Editing an antibody Fv against the RCK C-terminal domain of TrkA

The chemical problem at this site is how to cover a surface, mostly loops, where arginines and aspartates lie among aliphatic side chains. Burying the hydrophobic parts also takes water from charged groups and exposed backbone, which then need new partners. The target is the RCK C-terminal domain of the potassium uptake protein TrkA from Azorhizobium caulinodans.

Target sequence: RGVHSLLDGAGEMIEAEALETSPLVGRPLRDIDLLKGMRIGAVVRNGVVMRPSGDTVVRAQDRVVLFALADDIKRVEQLFRV

Starting Fv: VH: EVQLQQSGAEIVRSGASVKLSCAASGFTSTSVIMHWVKQRPEQGLEWIGWIVLSDGLTAYAPKFQGKATMTADTSSNTAYLQLSRLTSEDTAVYFCNGKQSPDIDTIDSYWGQGTTLTVSS VL: DVLMTQTPLSLPVSLGDQASISCRSSQSLLHSVIRSPVEWYLQKPGQSPKLLIYKVSNRYSGVPDRFSGSGSGTDFTLKISRVEAEDLGVYYCFQLLQPSYTFGGGTKLEIK

Predicted complex (target, then binder):
């Protein structure tokens, strides 16, 4: 694809499991500081794909698919890990 | 038009239980998060917890665990607050507050009219 | 629990005055990924509370631009640039970072 180098240099698509200790878990997404270059594209729970909104509350063990710009990758780590 | 209609005032004996309701209409999404708030004149506003109407997920303030139980009926789009083992400390007005954020960047916030609970000895 | 301390408890004003209400939290509300976890509400006598400000400084839909919120960490402020009669009532701050979420004790805005 002619867009590979732009995407590879600008950001990444990331799939991660939400841990109980994650700041995403147990709060509506509208309360989470999602930077301008970061978008949650899907939440998968028990095999069901859900389109997120500000009202979506992620549970432990949900899988989350997001896009993040390269400068924001460390913040993604804070959202999903210790 | 969005409306939250709360159940009518209750007078209930100490030691009993009561179930208050908050019926939601006019919301554009099933992803309403309903907060419950207690108001005593001497103590101001207290947050009890919230419930996601579509799936029943809850969060409670620790002081209300064991006292309050929130449930939802998706077919009637109604949230319930049950209060158990009532004492005079439970005499208050109880509000529901429905919050909705179809887009992550916006919030809609609507309040019910409040239900007055009086606990008699 | 996070204690939210509002000052003053009562704020008498003349119409057209500027009003400033302070809310201080007992713990810092800074967080690496949860941003601006403070709201402001107005409750008029006999009515339910109404949202004025969310995320510290964002005015809720329909709230006049004479209302502004600011603050960070432990100190938060609501300002009303020119008080009108419809602004009278009790103002509450509310933190939603630390469970239990907590309201301040309230500030009554009244005509002197």
């Amino acid at each position: 694809r002619g867009v590979h180098s732009l995407l590879d240099g600008a950001g990444e698509m990331i799939e991660a499991e939400a841990l109980e200790t994650s700041p995403l878990v147990g709060r509506p997404l509208r309360d989470i500081d999602l930077l301008k270059g970061m978008r949650i594209g899907a939440v998968v729970r028990n095999g069901v794909v859900m389109r997120p909104s500000g009202d979506t509350v992620v549970r432990a063990q949900d899988r989350v698919v997001l896009f993040a710009l390269a400068d924001d990758i460390k913040r993604v780590e804070q959202l999903f890990r210790v | 038009e969005v409306q939250l209609q709360q159940s009518g005032a209750e007078i209930v004996r100490s030691g009993a239980s009561v179930k208050l309701s908050c019926a939601a209409s006019g919301f554009t999404s099933t992803s309403v998060i309903m907060h419950w708030v207690k108001q005593r004149p001497e103590q101001g506003l207290e947050w009890i917890g919230w419930i996601v109407l579509s799936d029943g997920l809850t969060a409670y303030a620790p002081k209300f665990q064991g006292k309050a139980t929130m449930t939802a009926d998706t077919s009637s789009n109604t949230a319930y607050l049950q209060l158990s083992r009532l004492t005079s400390e439970d005499t208050a007005v109880y509000f529901c507050n429905g919050k909705q954020s179809p887009d992550i960047d916006t919030i809609d916030s609507y309040w019910g009219q409040g239900t007055t609970l009086t606990v008699s000895s | 629990d996070v204690l939210m301390t509002q000052t003053p408890l009562s704020l008498p004003v003349s119409l057209g005055d500027q009003a400033s209400i302070s809310c201080r939290s007992s713990q810092s509300l800074l967080h690496s990924v949860i941003r601006s976890p403070v709201e402001w509400y107005l409750q008029k006598p006999g009515q339910s509370p109404k949202l004025l400000i969310y995320k510290v400084s964002n005015r809720y839909s329909g709230v006049p631009d004479r209302f502004s919120g600011s603050g960070s960490g432990t100190d938060f402020t609501l300002k009303i640039s020119r008080v009108e009669a419809e602004d009278l009532g009790v103002y509450y701050c509310f933190q939603l970072l630390q469970p239990s979420y907590t309201f301040g004790g309230g500030t009554k805005l009244e005509i002197k």

All structures and binding changes here are computed, not measured. Numbering is sequential along each chain. Binder residues carry VH or VL, and all others belong to the target. Each variant is built on, and compared with, the best design so far, called the template.

1. VH Q100→K leaves predicted affinity about level with the template, here the starting Fv. This CDR-H3 glutamine only grazes R30 and D55 of the target, and lysine does the same. The new charge finds no salt bridge, and the edit is not kept.

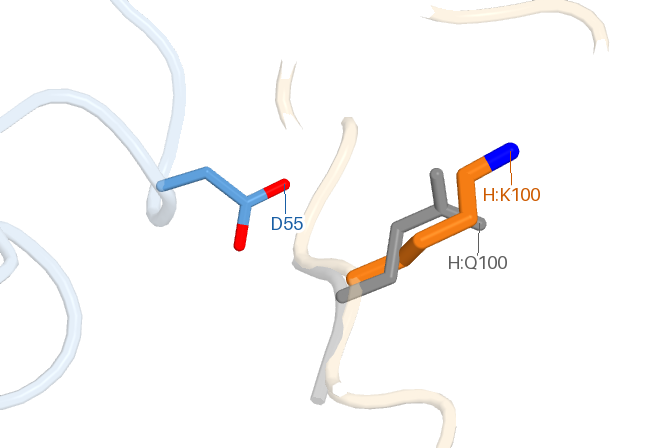
VH Q100→K beside target D55, with the old side chain in gray, the new one in orange and the target in blue. The close-ups each come from a single predicted structure, whose polar contacts are dashed; the text counts only contacts that most of the models share.

2. VH D55→F, VL I34→K and VL Y101→F together are expected to weaken the complex. In the template, VH D55 forms salt bridges with R45 and R59, VL I34 rests against R27, and VL Y101 skims it. The variant cannot be placed reliably. Lost charge pairing or a lysine near R27 could be responsible, and the set is dropped.

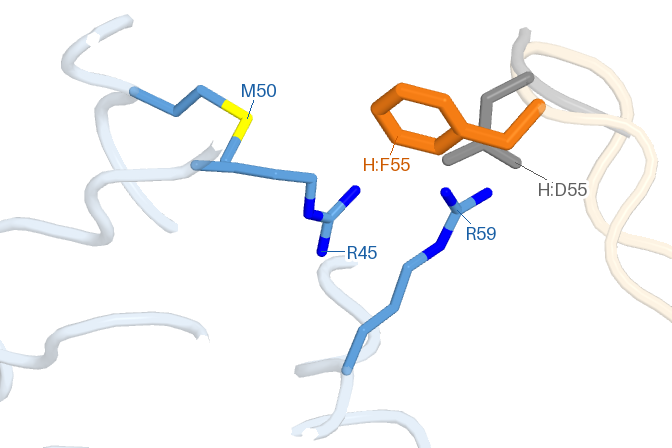
VH D55→F with target R45, M50 and R59, the variant laid onto the template's pose.

3. VH W50→N may, by prediction, make the Fv a weaker binder than the template. The CDR-H2 tryptophan lies against V57, and with asparagine no dependable binding geometry emerges. A small amide probably cannot replace the indole's broad nonpolar face, so tryptophan stays.

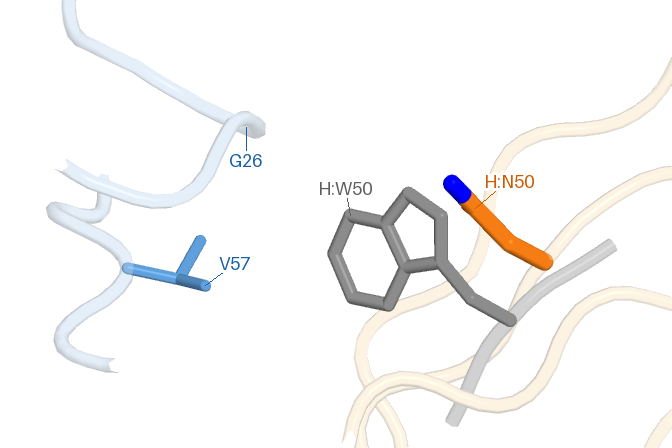
VH W50→N with target G26 and V57.

4. It would seem that VH Q100→A, VH P102→L and VH I107→V leave computed affinity lower. In the template's CDR-H3, VH I107 leans on R30, while the glutamine and proline only brush the target. The new contacts are uncertain. Losing proline's restraint or trimming the cover over R30 might matter, and none of the edits is kept.

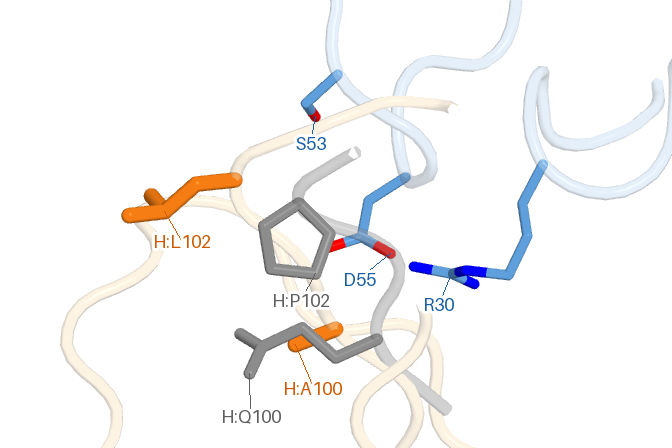
VH P102→L and VH Q100→A with target R30, S53 and D55.

5. After VH D55→N, VH S101→R and VH P102→N, the Fv is predicted to hold the target more loosely. VH S101 fits against R30 and G54 and hydrogen-bonds to the backbone of G54 and target D55. Arginine might be crowded or repelled there, while VH N55 lacks the charge that pairs with R45 and R59. No trustworthy pose is available to test either idea, and the template stands.

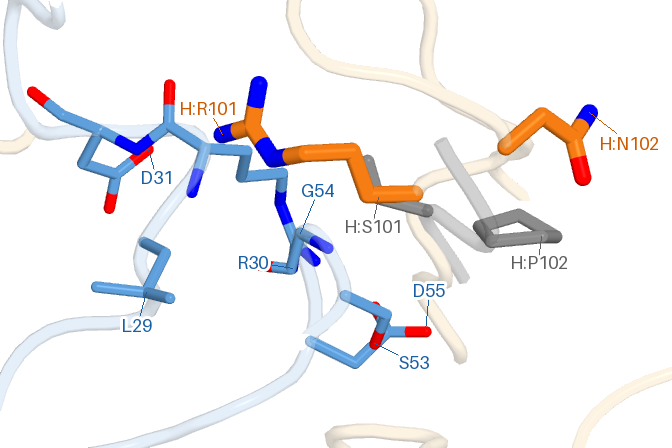
VH S101→R and VH P102→N laid onto the template's pose, with target L29 to D31 and S53 to D55.

6. VL P37→N improves predicted affinity greatly over the template. This CDR-L1 proline has no consistent contact, whereas asparagine hydrogen-bonds to the backbone of D31. Elsewhere, VH W50 reaches P28, VH I104 meets S53 and VH D105 pairs with R39, while VH D55 lets go of R45, VH L57 of R59 and VL V33 of P23. A new polar anchor and a freer backbone plausibly let the whole Fv settle differently. This variant becomes the template.

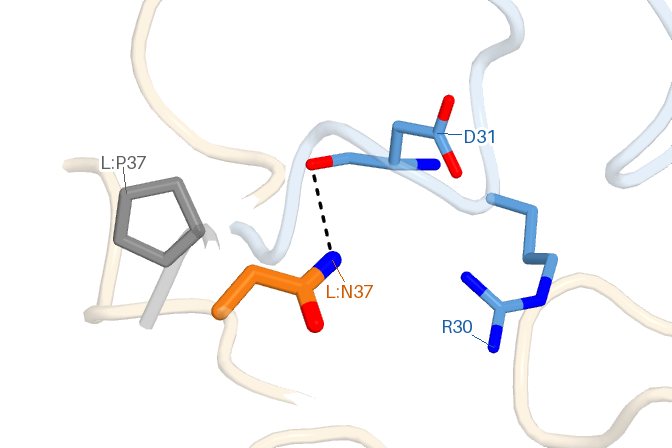
VL P37→N with target R30 and D31.

7. VH I33→L is expected to weaken the complex severely. The CDR-H1 isoleucine sits against P28 and target D55, and the leucine variant has no reliable placement. Since the side chains are isomers, shape is the likely issue, with the beta branch fitting where leucine does not. Isoleucine stays.

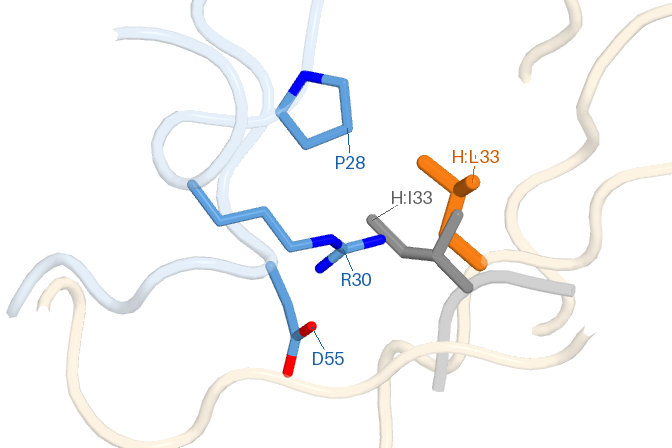
VH I33→L with target P28, R30 and D55.

8. VH I104→L, VL S32→P and VL L97→F may together make a stronger binder, as modelled. VH L104 keeps S53 and trades G54 for L29 and R39. VL P32 settles against Q78, which serine only grazes, and VL F97 retains the backbone hydrogen bond to R27. VL H31 also gains Q78, and VH S101 and VH D103 gain main-chain bonds to target D55 and G54 respectively, though VL K55 loses its salt bridge with D33. Better seating of both loops is plausible, but no single edit can take the credit. All three enter the template.

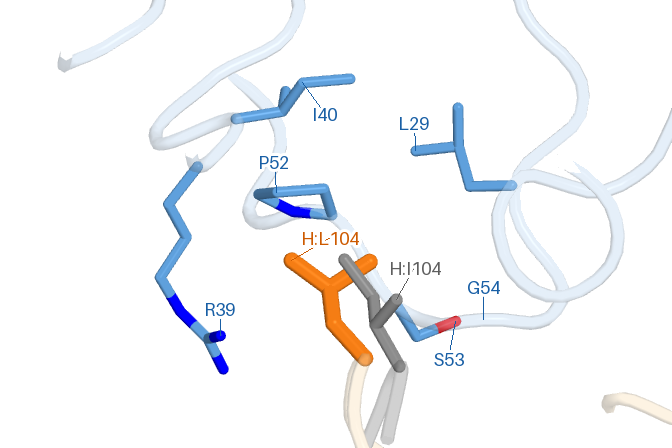
VH I104→L with target L29, R39, I40 and P52 to G54.

9. It would seem that VL V33→E leaves predicted affinity far lower. Valine nestles among L35, M38, R75 and L79, with a main-chain bond to L35. Glutamate wins a salt bridge with R75 but leaves that cluster for P23, and its main-chain bond moves to D33. VH W50 also loses R27 and P28. The ion pair apparently cannot repay the lost hydrophobic fit, so valine stays.

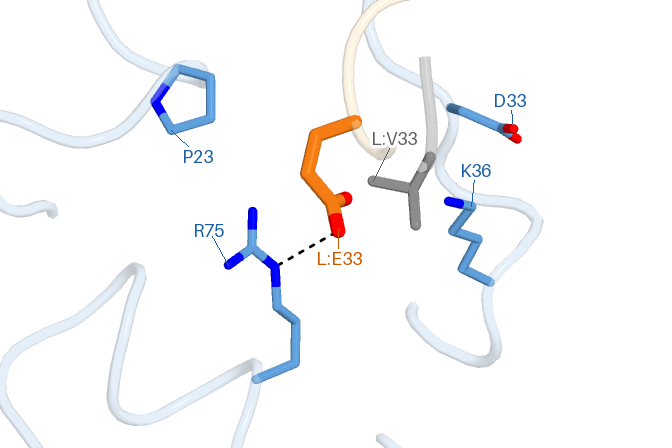
VL V33→E with target P23, D33, K36 and R75, the old binder laid onto the new pose.

10. After VH V52→I, VH Q100→E and VL S36→P, the modelled grip is much looser than the template's. VH I52 makes fuller contact with V57, but VH E100 no longer brushes R30 and VL P36 has no lasting contact with D33. Hydrogen bonds from VH S31 to target D55 and from VL Y101 to R27 disappear, as does the contact of VH W50 with R27. These indirect losses may explain the drop without showing which edit causes it, and the set is discarded.

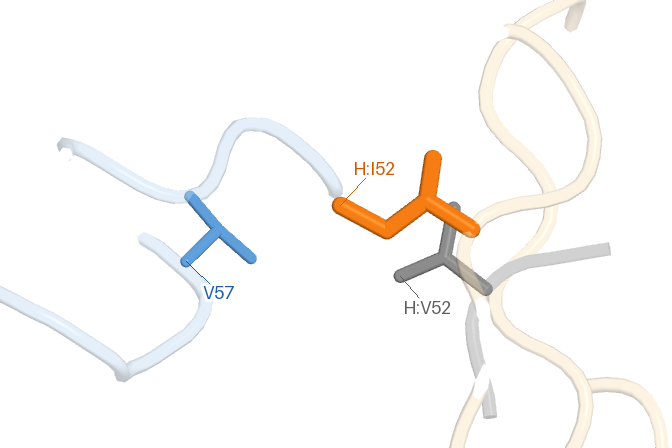
VH V52→I with target V57.

11. VL L96→V retains roughly the template's predicted affinity. This CDR-L3 residue hydrogen-bonds to R27 through its backbone, which valine also supplies. VL E39 comes close to the like-charged D31 at no evident net cost. The template is unchanged.

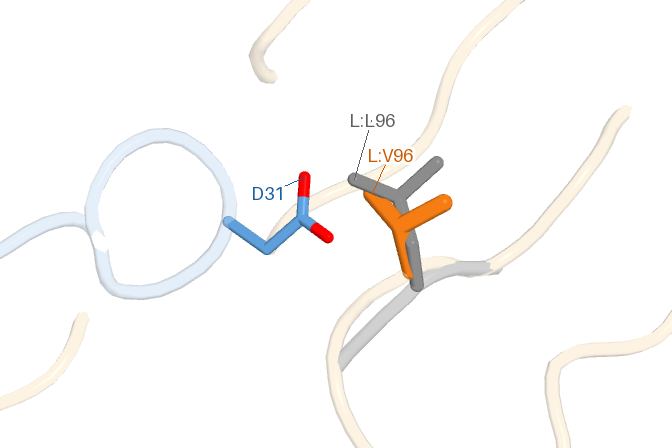
VL L96→V with target D31.

12. VH P102→N, VH D103→P and VL F97→V are expected to weaken the complex greatly. Both CDR-H3 positions fall out of steady contact, and the main-chain bond from VH D103 to G54 goes. VL V97 loses the hydrogen bond to R27, VH W50 leaves R27 and P28, and VH S101 leaves R30. Moving the proline, which has no amide hydrogen, may distort the loop, although the VL edit could contribute. New CDR-H2 contacts with R45 and R59 do not compensate, and the edits are dropped.

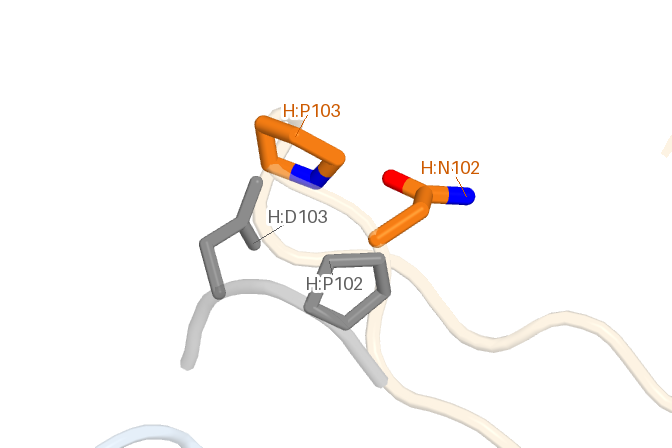
VH D103→P and VH P102→N, with the old binder laid onto the new pose.

13. VL R35→K may leave the Fv about as strong a binder as the template, by prediction. Lysine preserves both the salt bridge and the main-chain bond with D33. It gains contact with L35 and loses the hydrogen bond to the L34 backbone, while VL Y101 loses its bond to R27. A long cationic side chain seems sufficient here, but the template keeps arginine.

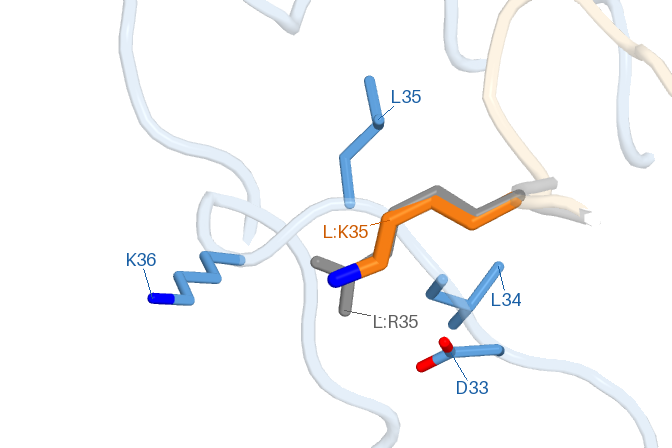
VL R35→K with target D33, L34, L35 and K36.

14. It would seem that VH S101→V leaves computed affinity about where it was. Valine keeps R30 and the main-chain bond to G54, and lies against target D55 instead of hydrogen-bonding to it. VH V52 and VH L104 add packing, but VH D55 loses R59 and VH K99 approaches the like-charged R30. Gains and losses appear to cancel, and serine stays.

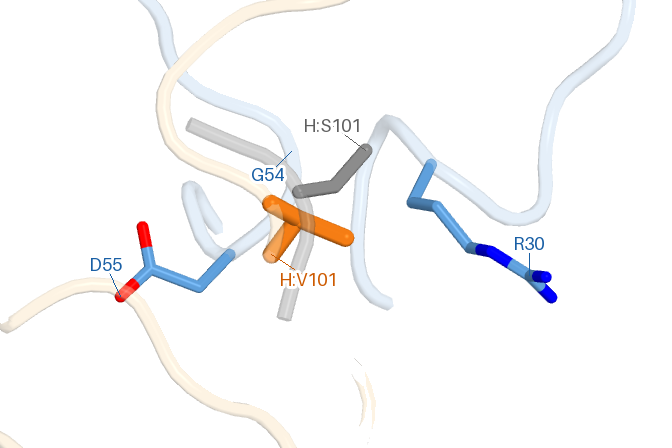
VH S101→V with target R30, G54 and D55.

15. After VL P32→L, the Fv is predicted to hold on less tightly than the template. Either residue rests on Q78, and VL R35 even adds contact with L35, so the contacts do not explain the loss. Proline may help by restraining CDR-L1, and it is retained.

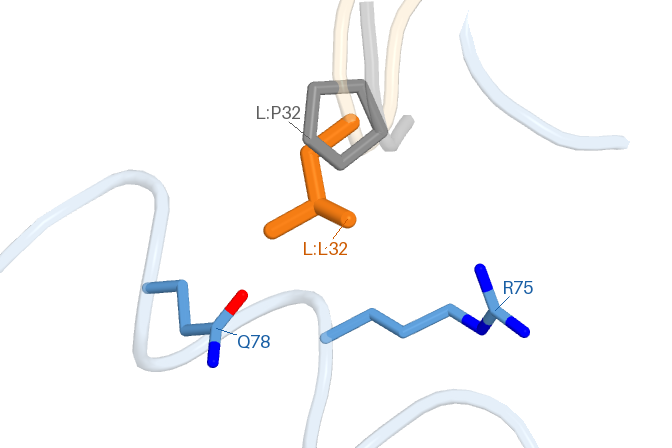
VL P32→L with target R75 and Q78.

16. VH S31→G, VL V33→I and VL R35→K diminish predicted affinity sharply. Glycine gives up serine's hydrogen bond and packing with target D55. VH S29 picks up a bond to that aspartate, but VH I33 loses contact with it. VL I33 keeps valine's partners, yet VL H31 loses Q78 and VL I34 loses L79, perhaps through crowding. The lysine still pairs with D33 and is neutral alone in variant 13, so suspicion falls on the other edits or the combination. None is kept.

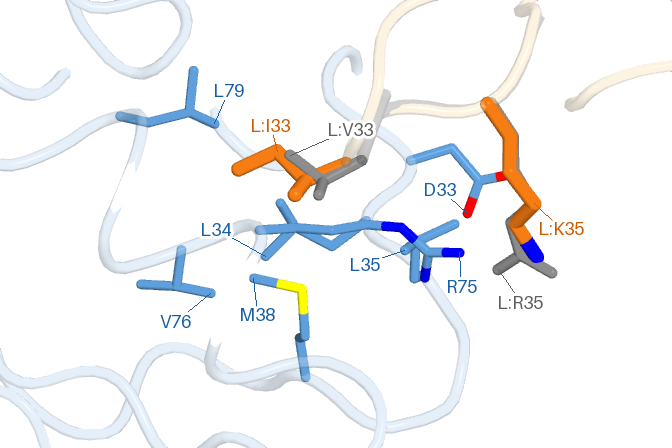
VL V33→I and VL R35→K with target D33 to L35, M38, R75, V76 and L79.

17. VL I34→H is expected to weaken the complex. Isoleucine touches P23, I32 and L79, whereas histidine touches I32 and L34. Nearby, VL H31 loses Q78 and VL V33 no longer packs against L35. A flat, polar ring probably suits this aliphatic patch less well, and isoleucine stays.

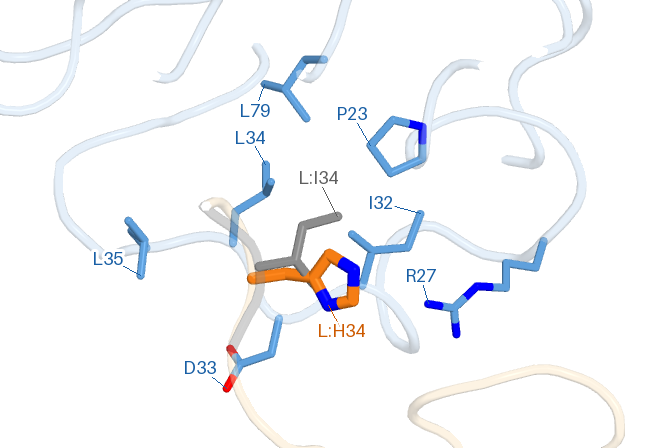
VL I34→H with target P23, R27, I32 to L35 and L79.

The best design overall is variant 8, which carries VL P37→N together with VH I104→L, VL S32→P and VL L97→F. It is predicted to bind far better than the start, with moderate confidence in the modelled interface.

Final Fv: VH: EVQLQQSGAEIVRSGASVKLSCAASGFTSTSVIMHWVKQRPEQGLEWIGWIVLSDGLTAYAPKFQGKATMTADTSSNTAYLQLSRLTSEDTAVYFCNGKQSPDLDTIDSYWGQGTTLTVSS VL: DVLMTQTPLSLPVSLGDQASISCRSSQSLLHPVIRSNVEWYLQKPGQSPKLLIYKVSNRYSGVPDRFSGSGSGTDFTLKISRVEAEDLGVYYCFQLFQPSYTFGGGTKLEIK

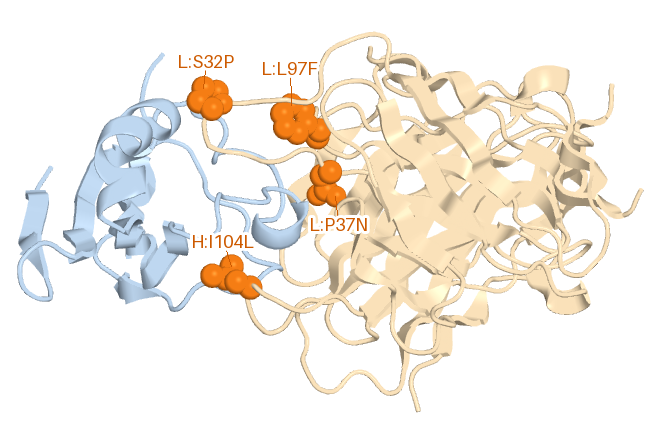
The final complex, with the target in pale blue, the binder in pale orange and side chains that differ from the start as orange spheres.

Against this target, the predictions favor backbone hydrogen bonding flanked by closely fitted nonpolar side chains. In CDR-L1 that means VL N37 at the D31 backbone, the only gain traced to a single edit, and aliphatic VL V33 and VL I34 on the patch around I32, L35, M38 and L79. Proline is preferred to leucine at VL 32, and either arginine or lysine at VL 35 can pair with D33.

On the VH side, they favor the large aromatic VH W50 over G26 to P28 and V57, and beta-branched VH I33 against P28, R30 and target D55, with VH S31 hydrogen-bonding alongside. CDR-H3 follows the backbone at G54, accepts serine or valine at VH 101, and brings VH L104 and acidic VH D105 to R39. CDR-L3 holds R27 partly through its main chain, and leucine or valine serves at VL 96.

The predictions argue against charged or polar replacements for the hydrophobic anchors, even when a salt bridge is on offer, and against assuming that leucine can stand in for isoleucine at VH 33. Less certainly, because those edits come only in groups, they also discourage removing the CDR-H3 proline or the charge of VH D55.